# Side chains at a minibinder's interface with a NUDIX hydrolase

The target was a bacterial NUDIX hydrolase, or possibly one domain of it: MVVRRGHQVLIIQRAKGLQGGGYWAPPSGKVELGETQPDAVIREVAEETGLVVQPLRKVWECVSASGAFALHWWLTEYLRGALTPDPREVSAAAWMSAEEFAALAPIFDGDLEFFRDVFPRL

The starting design was a 78-residue minibinder: SNAKKKYDKYLKLIDQLKKELRKEFKLLKQYKKAKEAGDDKKAKKVQAKIKKVQAKIDGIQAKQLAMNFADIQAAKNQ

Backbone model:
Amino acid sequence: MVVRRGHQVLIIQRAKGLQGGGYWAPPSGKVELGETQPDAVIREVAEETGLVVQPLRKVWECVSASGAFALHWWLTEYLRGALTPDPREVSAAAWMSAEEFAALAPIFDGDLEFFRDVFPRL
Amino acid sequence: SNAKKKYDKYLKLIDQLKKELRKEFKLLKQYKKAKEAGDDKKAKKVQAKIKKVQAKIDGIQAKQLAMNFADIQAAKNQ
Repeated sequence: MVVRRGHQVLIIQRAKGLQGGGYWAPPSGKVELGETQPDAVIREVAEETGLVVQPLRKVWECVSASGAFALHWWLTEYLRGALTPDPREVSAAAWMSAEEFAALAPIFDGDLEFFRDVFPRL
Repeated sequence: SNAKKKYDKYLKLIDQLKKELRKEFKLLKQYKKAKEAGDDKKAKKVQAKIKKVQAKIDGIQAKQLAMNFADIQAAKNQ
């Protein structure tokens, strides 16, 4: 999901020991049984970061780096709350521009593609 | 250790926060449903509950911010 607040997007660093640990990325997670994609967005952002958000619309799809999952990208707006991450899932969290995100390392190629090719058109 | 105690306190605040965020989410759905049904009396009652939950969330997050997340990450690794 891409959580937007003005010109900034929400970026987290994945906790050590998780899949992709140490990578900087937008928040993400799996849809649970009986859960809609927008409800999953709200839940995952809240669980990982403590923020309350409003999903707006689905804007992109891609395949995960492993090829095992279809990744659904939702444009999402920040509503309220303070950034209070769960340290079991997140080692750092910040609001930054898309350009600042693209300069971080390590990042996933698929996320770079989104912020380069899709995000400017939104 | 003091670092472990600080980390454990933050995790308890995280668990409390998740509980309140889930409660807020359910109430927001109830509010939307009441508004769609035109039940303004129920919508107003649910909104009052939402405000109380939001105040609890604000209080929890203020405590978390005072603890500094970088310090919490350092304590986790000990």

The site included a target loop running through T84, P85, D86, P87 and R88, a helical stretch bearing D39, I42, A46 and E47, and the nearby G50, V52 and R80. Binder helix 1 reached from the loop to the target helix, helix 2 lay along target R80 to T84, and helix 3 met the region around target P87.

Every structure and binding outcome here was predicted from a model, not measured. Each variant was compared with the parent sequence, meaning the best design up to that point.

## Helix 1, from the target loop to the target helix

Y7W enlarged a binder aromatic residue that rested against target P87. The mutation was predicted to leave the binder holding the target less tightly. Tryptophan still met P87, while binder Q73 lost contact with target S91, so the larger ring may have disturbed the neighboring helix.

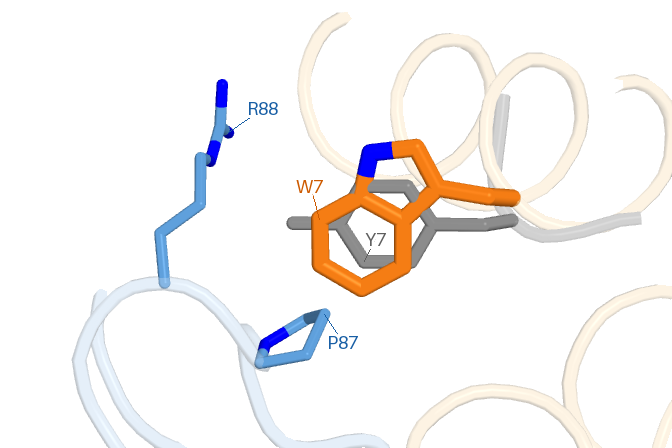
Y7W near target P87 and R88, with the old side chain gray, the new one orange and target residues blue. Here and below, any dashes link polar atoms that lie close in one sampled model; the description keeps to bonds found in a majority of the models.

F25I replaced a helix 1 ring that lay against target D39 and I42. In this model, the binder appeared better at binding, and F25I entered the parent sequence. Isoleucine kept only the I42 contact, and binder Q73 slipped off target P87. A compact aliphatic group may have suited I42 without pressing a ring against the charged D39.

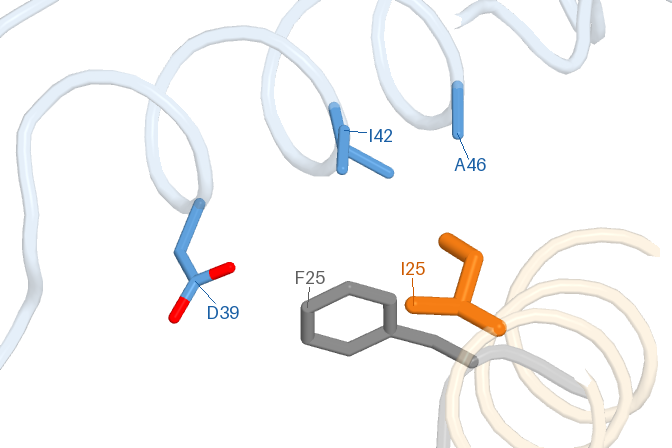
F25I beside target D39, I42 and A46.

E24W put tryptophan in place of a helix 1 glutamate that formed a salt bridge with target R80. The variant was expected to show far weaker binding than the parent sequence. The model could not place the binder reliably, so lost charge pairing and added bulk remained only possible explanations.

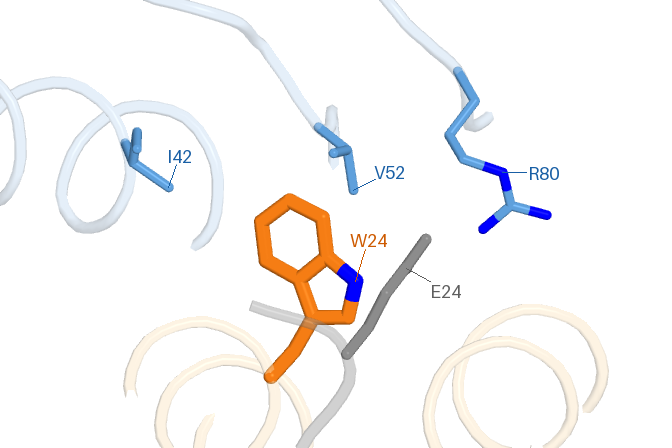
E24W with target I42, V52 and R80.

## The target stretch from R80 to S91

F69P changed a helix 3 residue that covered target P85, P87 and S91. In the prediction, it left the binder attached far less tightly. Proline made no lasting target contact, and binder Q73 lost target S91, although binder K18 gained a salt bridge with target E89. Removing the broad ring likely cost important packing, and proline, lacking a backbone amide hydrogen, may also have disturbed the helix.

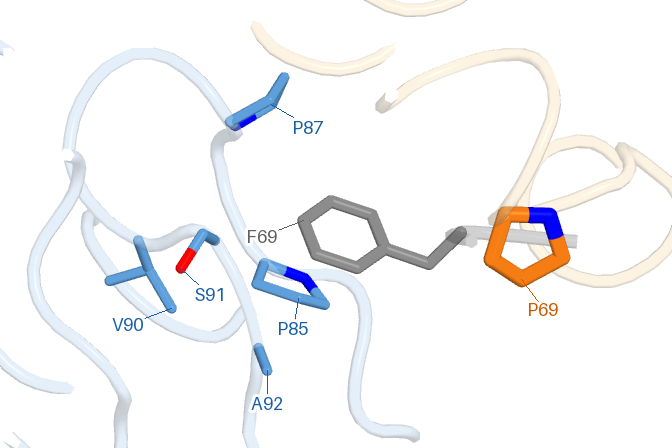
F69P facing target P85, P87, V90 and S91.

E24L exchanged the binder glutamate paired with target R80 for a medium-sized hydrophobic residue. In the model, this appeared to make binding worse. Leucine only grazed target V52. Binder D58 also lost its salt bridge to R80, while binder Q54 switched from packing against that arginine to hydrogen bonding with it. As with tryptophan, a nonpolar replacement seemed poorly suited to this charged neighborhood.

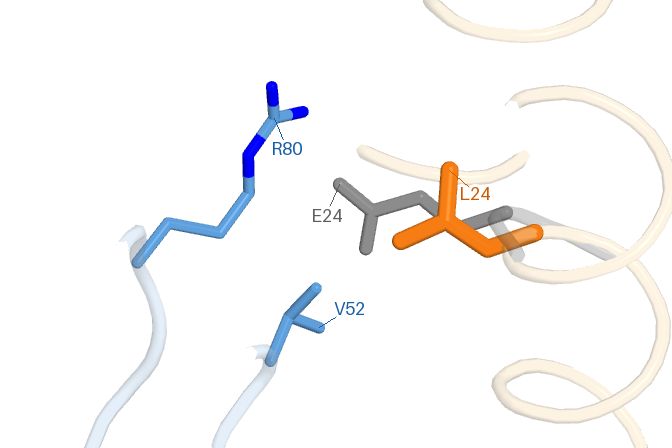
E24L near target V52 and R80.

Q64R altered a helix 2 glutamine that both touched and hydrogen bonded to target T84. Predicted binding was weaker than for the parent sequence. Arginine stayed against T84 without the hydrogen bond. Binder Y10 and Q61 lost their bonds to the backbone of target P85 and G50, respectively, and binder D58 lost its pairing with target R80. New contacts from binder L17 to target T84 and binder K18 to target E89 apparently could not make up for the disrupted polar network.

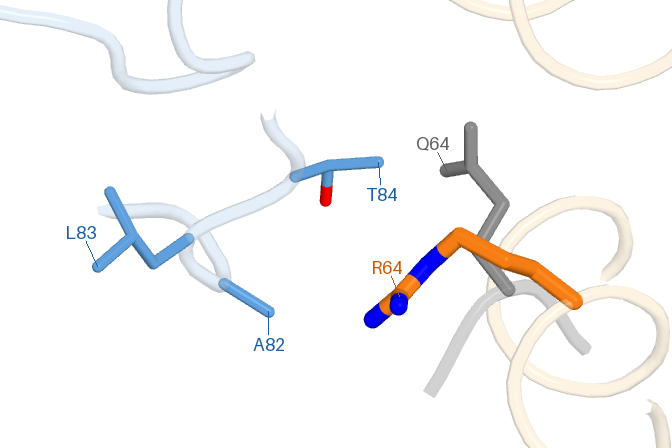
Q64R alongside target A82, L83 and T84.

I14Y enlarged a helix 1 residue that leaned on target D86. The mutation was predicted to weaken the binder's hold on the target. Tyrosine met target P85 and D86 and hydrogen bonded to the backbone of target E47, while helix 3 gained contacts with target P87 and V90. However, binder K18 lost both its packing against E47 and its salt bridge with D86, suggesting that the new interactions displaced more useful ones.

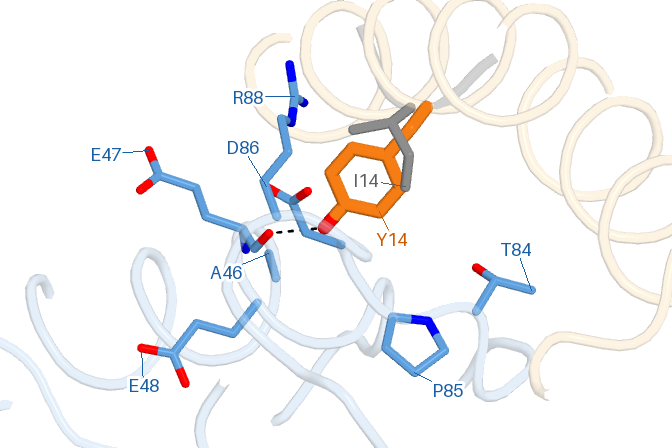
I14Y among target E47, P85, D86 and neighboring residues.

## The middle of the site, around target A46, V52 and A82

L21Y introduced a phenol ring where a helix 1 leucine sat against target A46 and G50. In this model, the variant appeared far worse at binding. No dependable bound arrangement emerged. Alanine and glycine let a partner approach their backbone closely, so there may have been too little room for tyrosine.

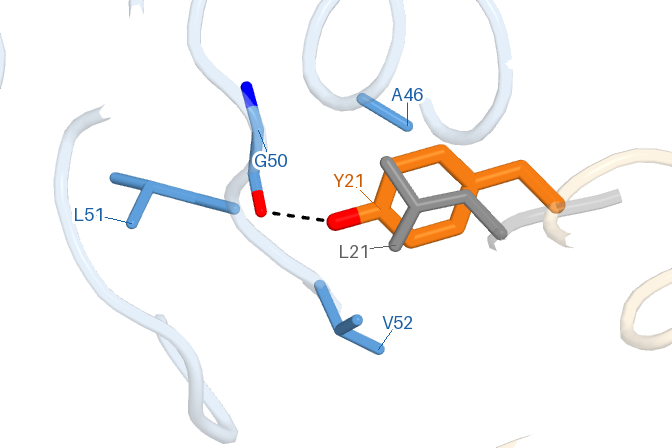
L21Y opposite target A46, G50, L51 and V52.

D58E lengthened a helix 2 aspartate that formed a salt bridge with target R80. The variant was predicted to bind more weakly than the parent sequence. Glutamate found no consistent target partner, though binder K18 paired with target E89. Since the charge was unchanged, the extra methylene likely put the carboxylate out of position.

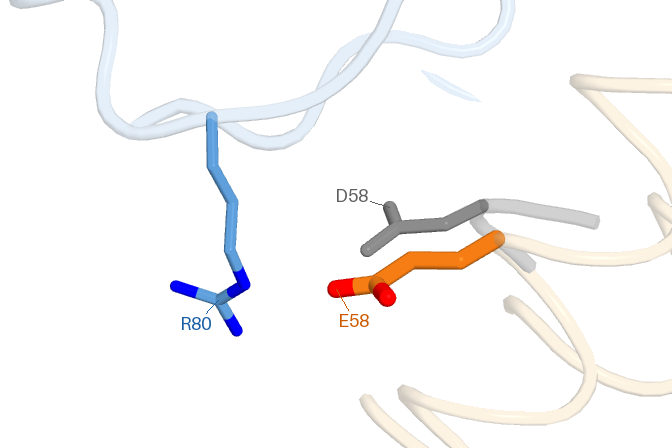
D58E and target R80.

L65Y replaced a helix 2 leucine lying across target A82 and T84. This was expected to loosen binding greatly. Tyrosine merely brushed T84 and no longer met A82, and a new salt bridge from binder K18 to target E89 did not compensate. The long, rigid side chain apparently could not settle where leucine had.

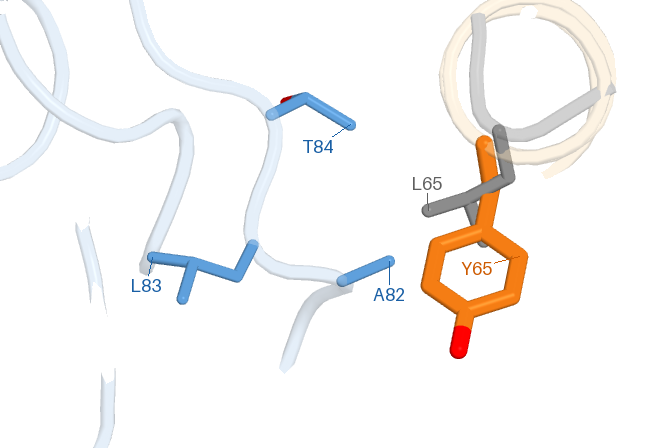
L65Y beside target A82, L83 and T84.

L21F put a ring without a hydroxyl at the binder position facing target A46 and G50. Modelled binding was worse. Phenylalanine kept both contacts, but binder Q61 stopped packing against target A82. Binder K18 and R22 gained salt bridges to target E89 and E32, respectively, with R22 also nearing the like-charged target R43. Both aromatic replacements may have crowded this spot, with tyrosine's hydroxyl adding a further penalty.

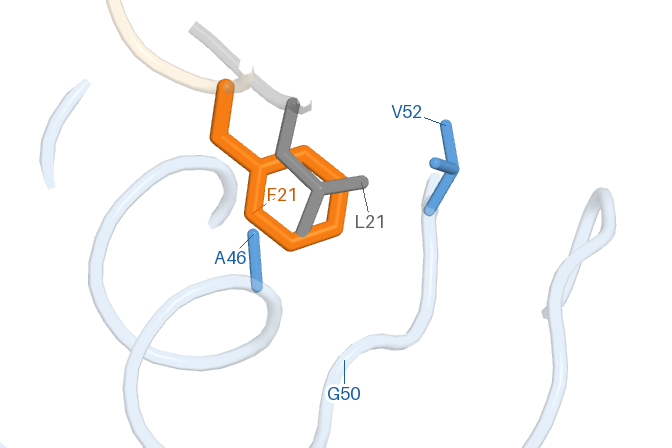
L21F with target A46, G50 and V52.

L28F enlarged a helix 1 residue that only skimmed target V52. Weaker binding than that of the parent sequence was predicted. Phenylalanine skimmed V52 just as lightly, and the contacts did not explain the result.

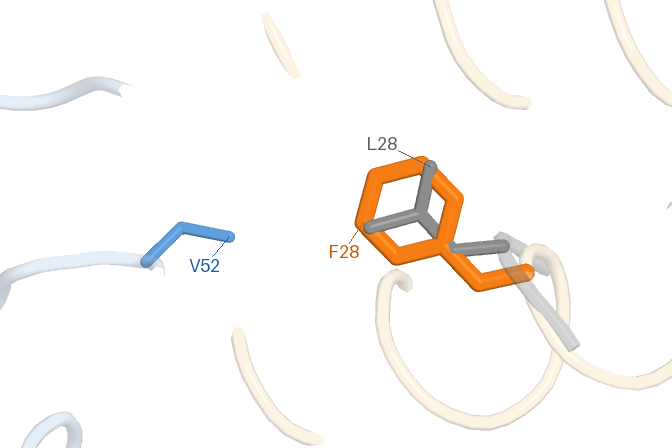
L28F near target V52.

## Around target P87, and along binder helix 2

L11V shortened a helix 1 side chain that touched target P87 and R88. It was predicted to leave the binder gripping the target less tightly. Valine reached only R88. Binder I14 and Q73 picked up contacts with P87, and binder K18 paired with target E89, but these seemed a poor substitute for leucine's reach.

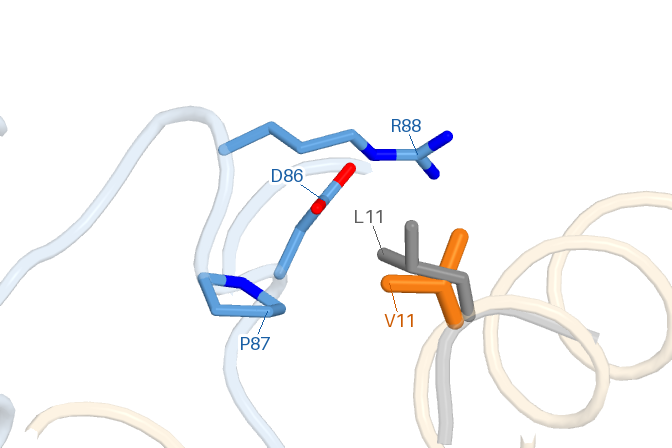
L11V facing target D86, P87 and R88.

I57V trimmed a helix 2 residue that had no persistent contact with the target. In this model, binding appeared better, and I57V joined F25I in the parent sequence. Valine had no regular target partner either, but binder Q73 regained target P87. A subtle shift in helix packing was possible, though the contacts established no cause.

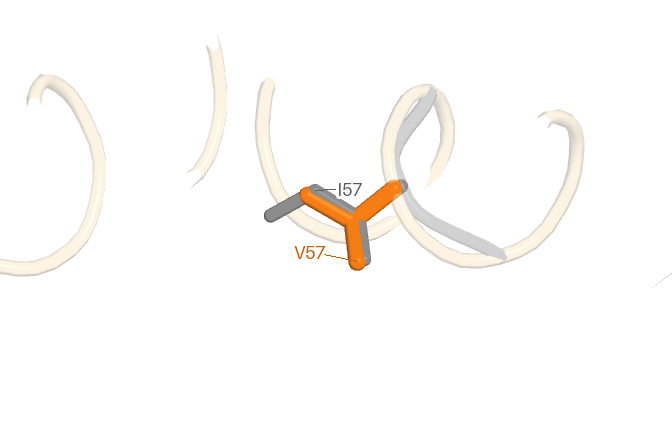
I57V, with no target residue close enough to be drawn.

Q73I replaced a polar helix 3 side chain resting on target P87 and S91. The variant was expected to show stronger binding than the parent sequence, and Q73I was carried forward. Isoleucine touched the same residues. Glutamine had made no hydrogen bond to the target there, so a hydrocarbon surface was plausibly a better match for the proline ring.

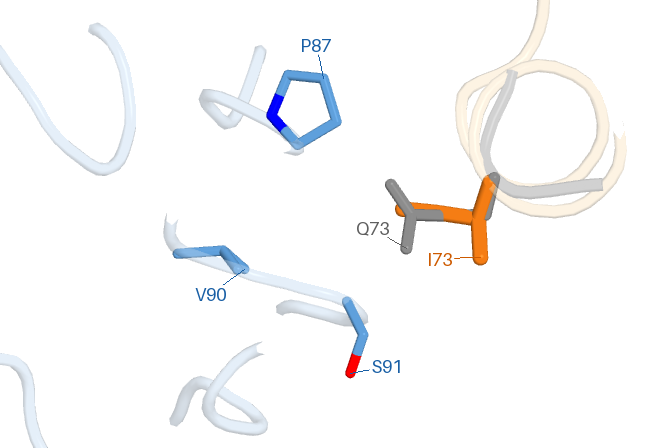
Q73I beside target P87, V90 and S91.

## Polar side chains along helix 1

K29H changed a binder lysine that formed a salt bridge with target D39. The binder was predicted to hold the target about as tightly as before, and the parent sequence kept lysine. Histidine made no sustained target contact, suggesting that this salt bridge contributed little, as is common for charge pairs exposed to water.

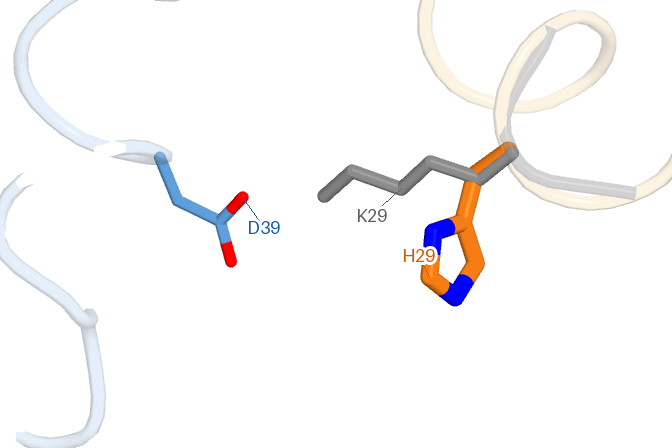
K29H and target D39.

E24Y replaced a binder glutamate that, in the current parent sequence, made only glancing contact with target V52 and R80. In the model, the variant appeared worse at binding. Tyrosine did settle against V52, but to no net benefit. Because the earlier salt bridge was already absent, glutamate's advantage over all its replacements may have come from longer-range attraction to R80 or from easier hydration.

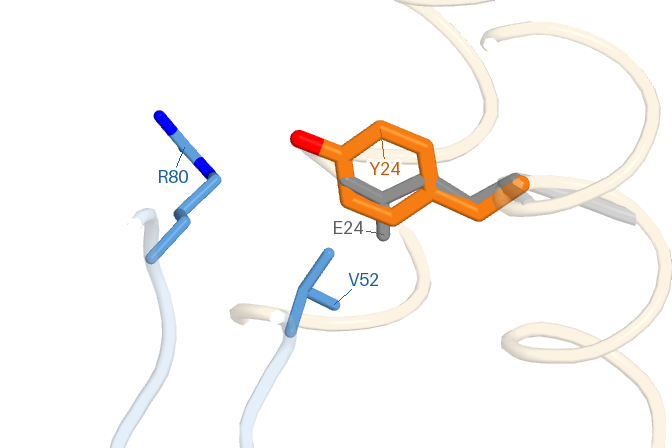
E24Y near target V52 and R80.

Y10M removed a binder tyrosine that lay against target P87 and hydrogen bonded to the backbone of target P85. Predicted binding was weaker than for the parent sequence. Methionine kept the P87 contact but not the hydrogen bond. Binder I14 gained contact with P87 as binder L11 lost it, and binder Q64 lost its bond to target T84. Tyrosine's hydroxyl may therefore have helped align the binder along the loop.

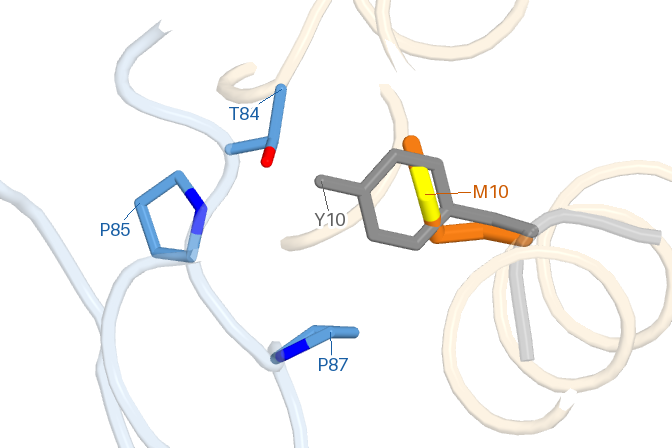
Y10M alongside target T84, P85 and P87.

## The whole interface

The best design was F25I+I57V+Q73I, with a confidently modelled interface and far better predicted binding than the starting design: SNAKKKYDKYLKLIDQLKKELRKEIKLLKQYKKAKEAGDDKKAKKVQAKIKKVQAKVDGIQAKQLAMNFADIIAAKNQ

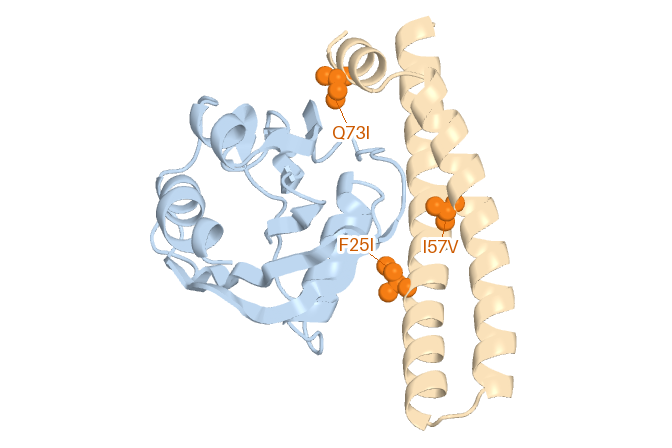
The final complex, with the target pale blue, the binder pale orange and the side chains of F25I+I57V+Q73I as orange spheres.

The predictions favored a largely nonpolar cradle around target P87, built from binder Y7, Y10, L11, F69, I72 and I73. Elsewhere they preferred aliphatic side chains to aromatic ones: binder I14 against target D86, binder L21 against target A46 and G50, binder I25 against target I42, and binder L65 against target A82 and T84. Valine was favored at binder position 57, away from direct contact.

Among polar groups, the predictions favored binder Y10 bonding to the target backbone, binder Q64 bonding to target T84, and acidic residues near target R80, namely binder E24 and the short D58. The salt bridge from binder K29 appeared dispensable. The models argued against added aromatic bulk, proline in place of binder F69, shortening binder L11, and gaining new contacts at the expense of the existing polar network.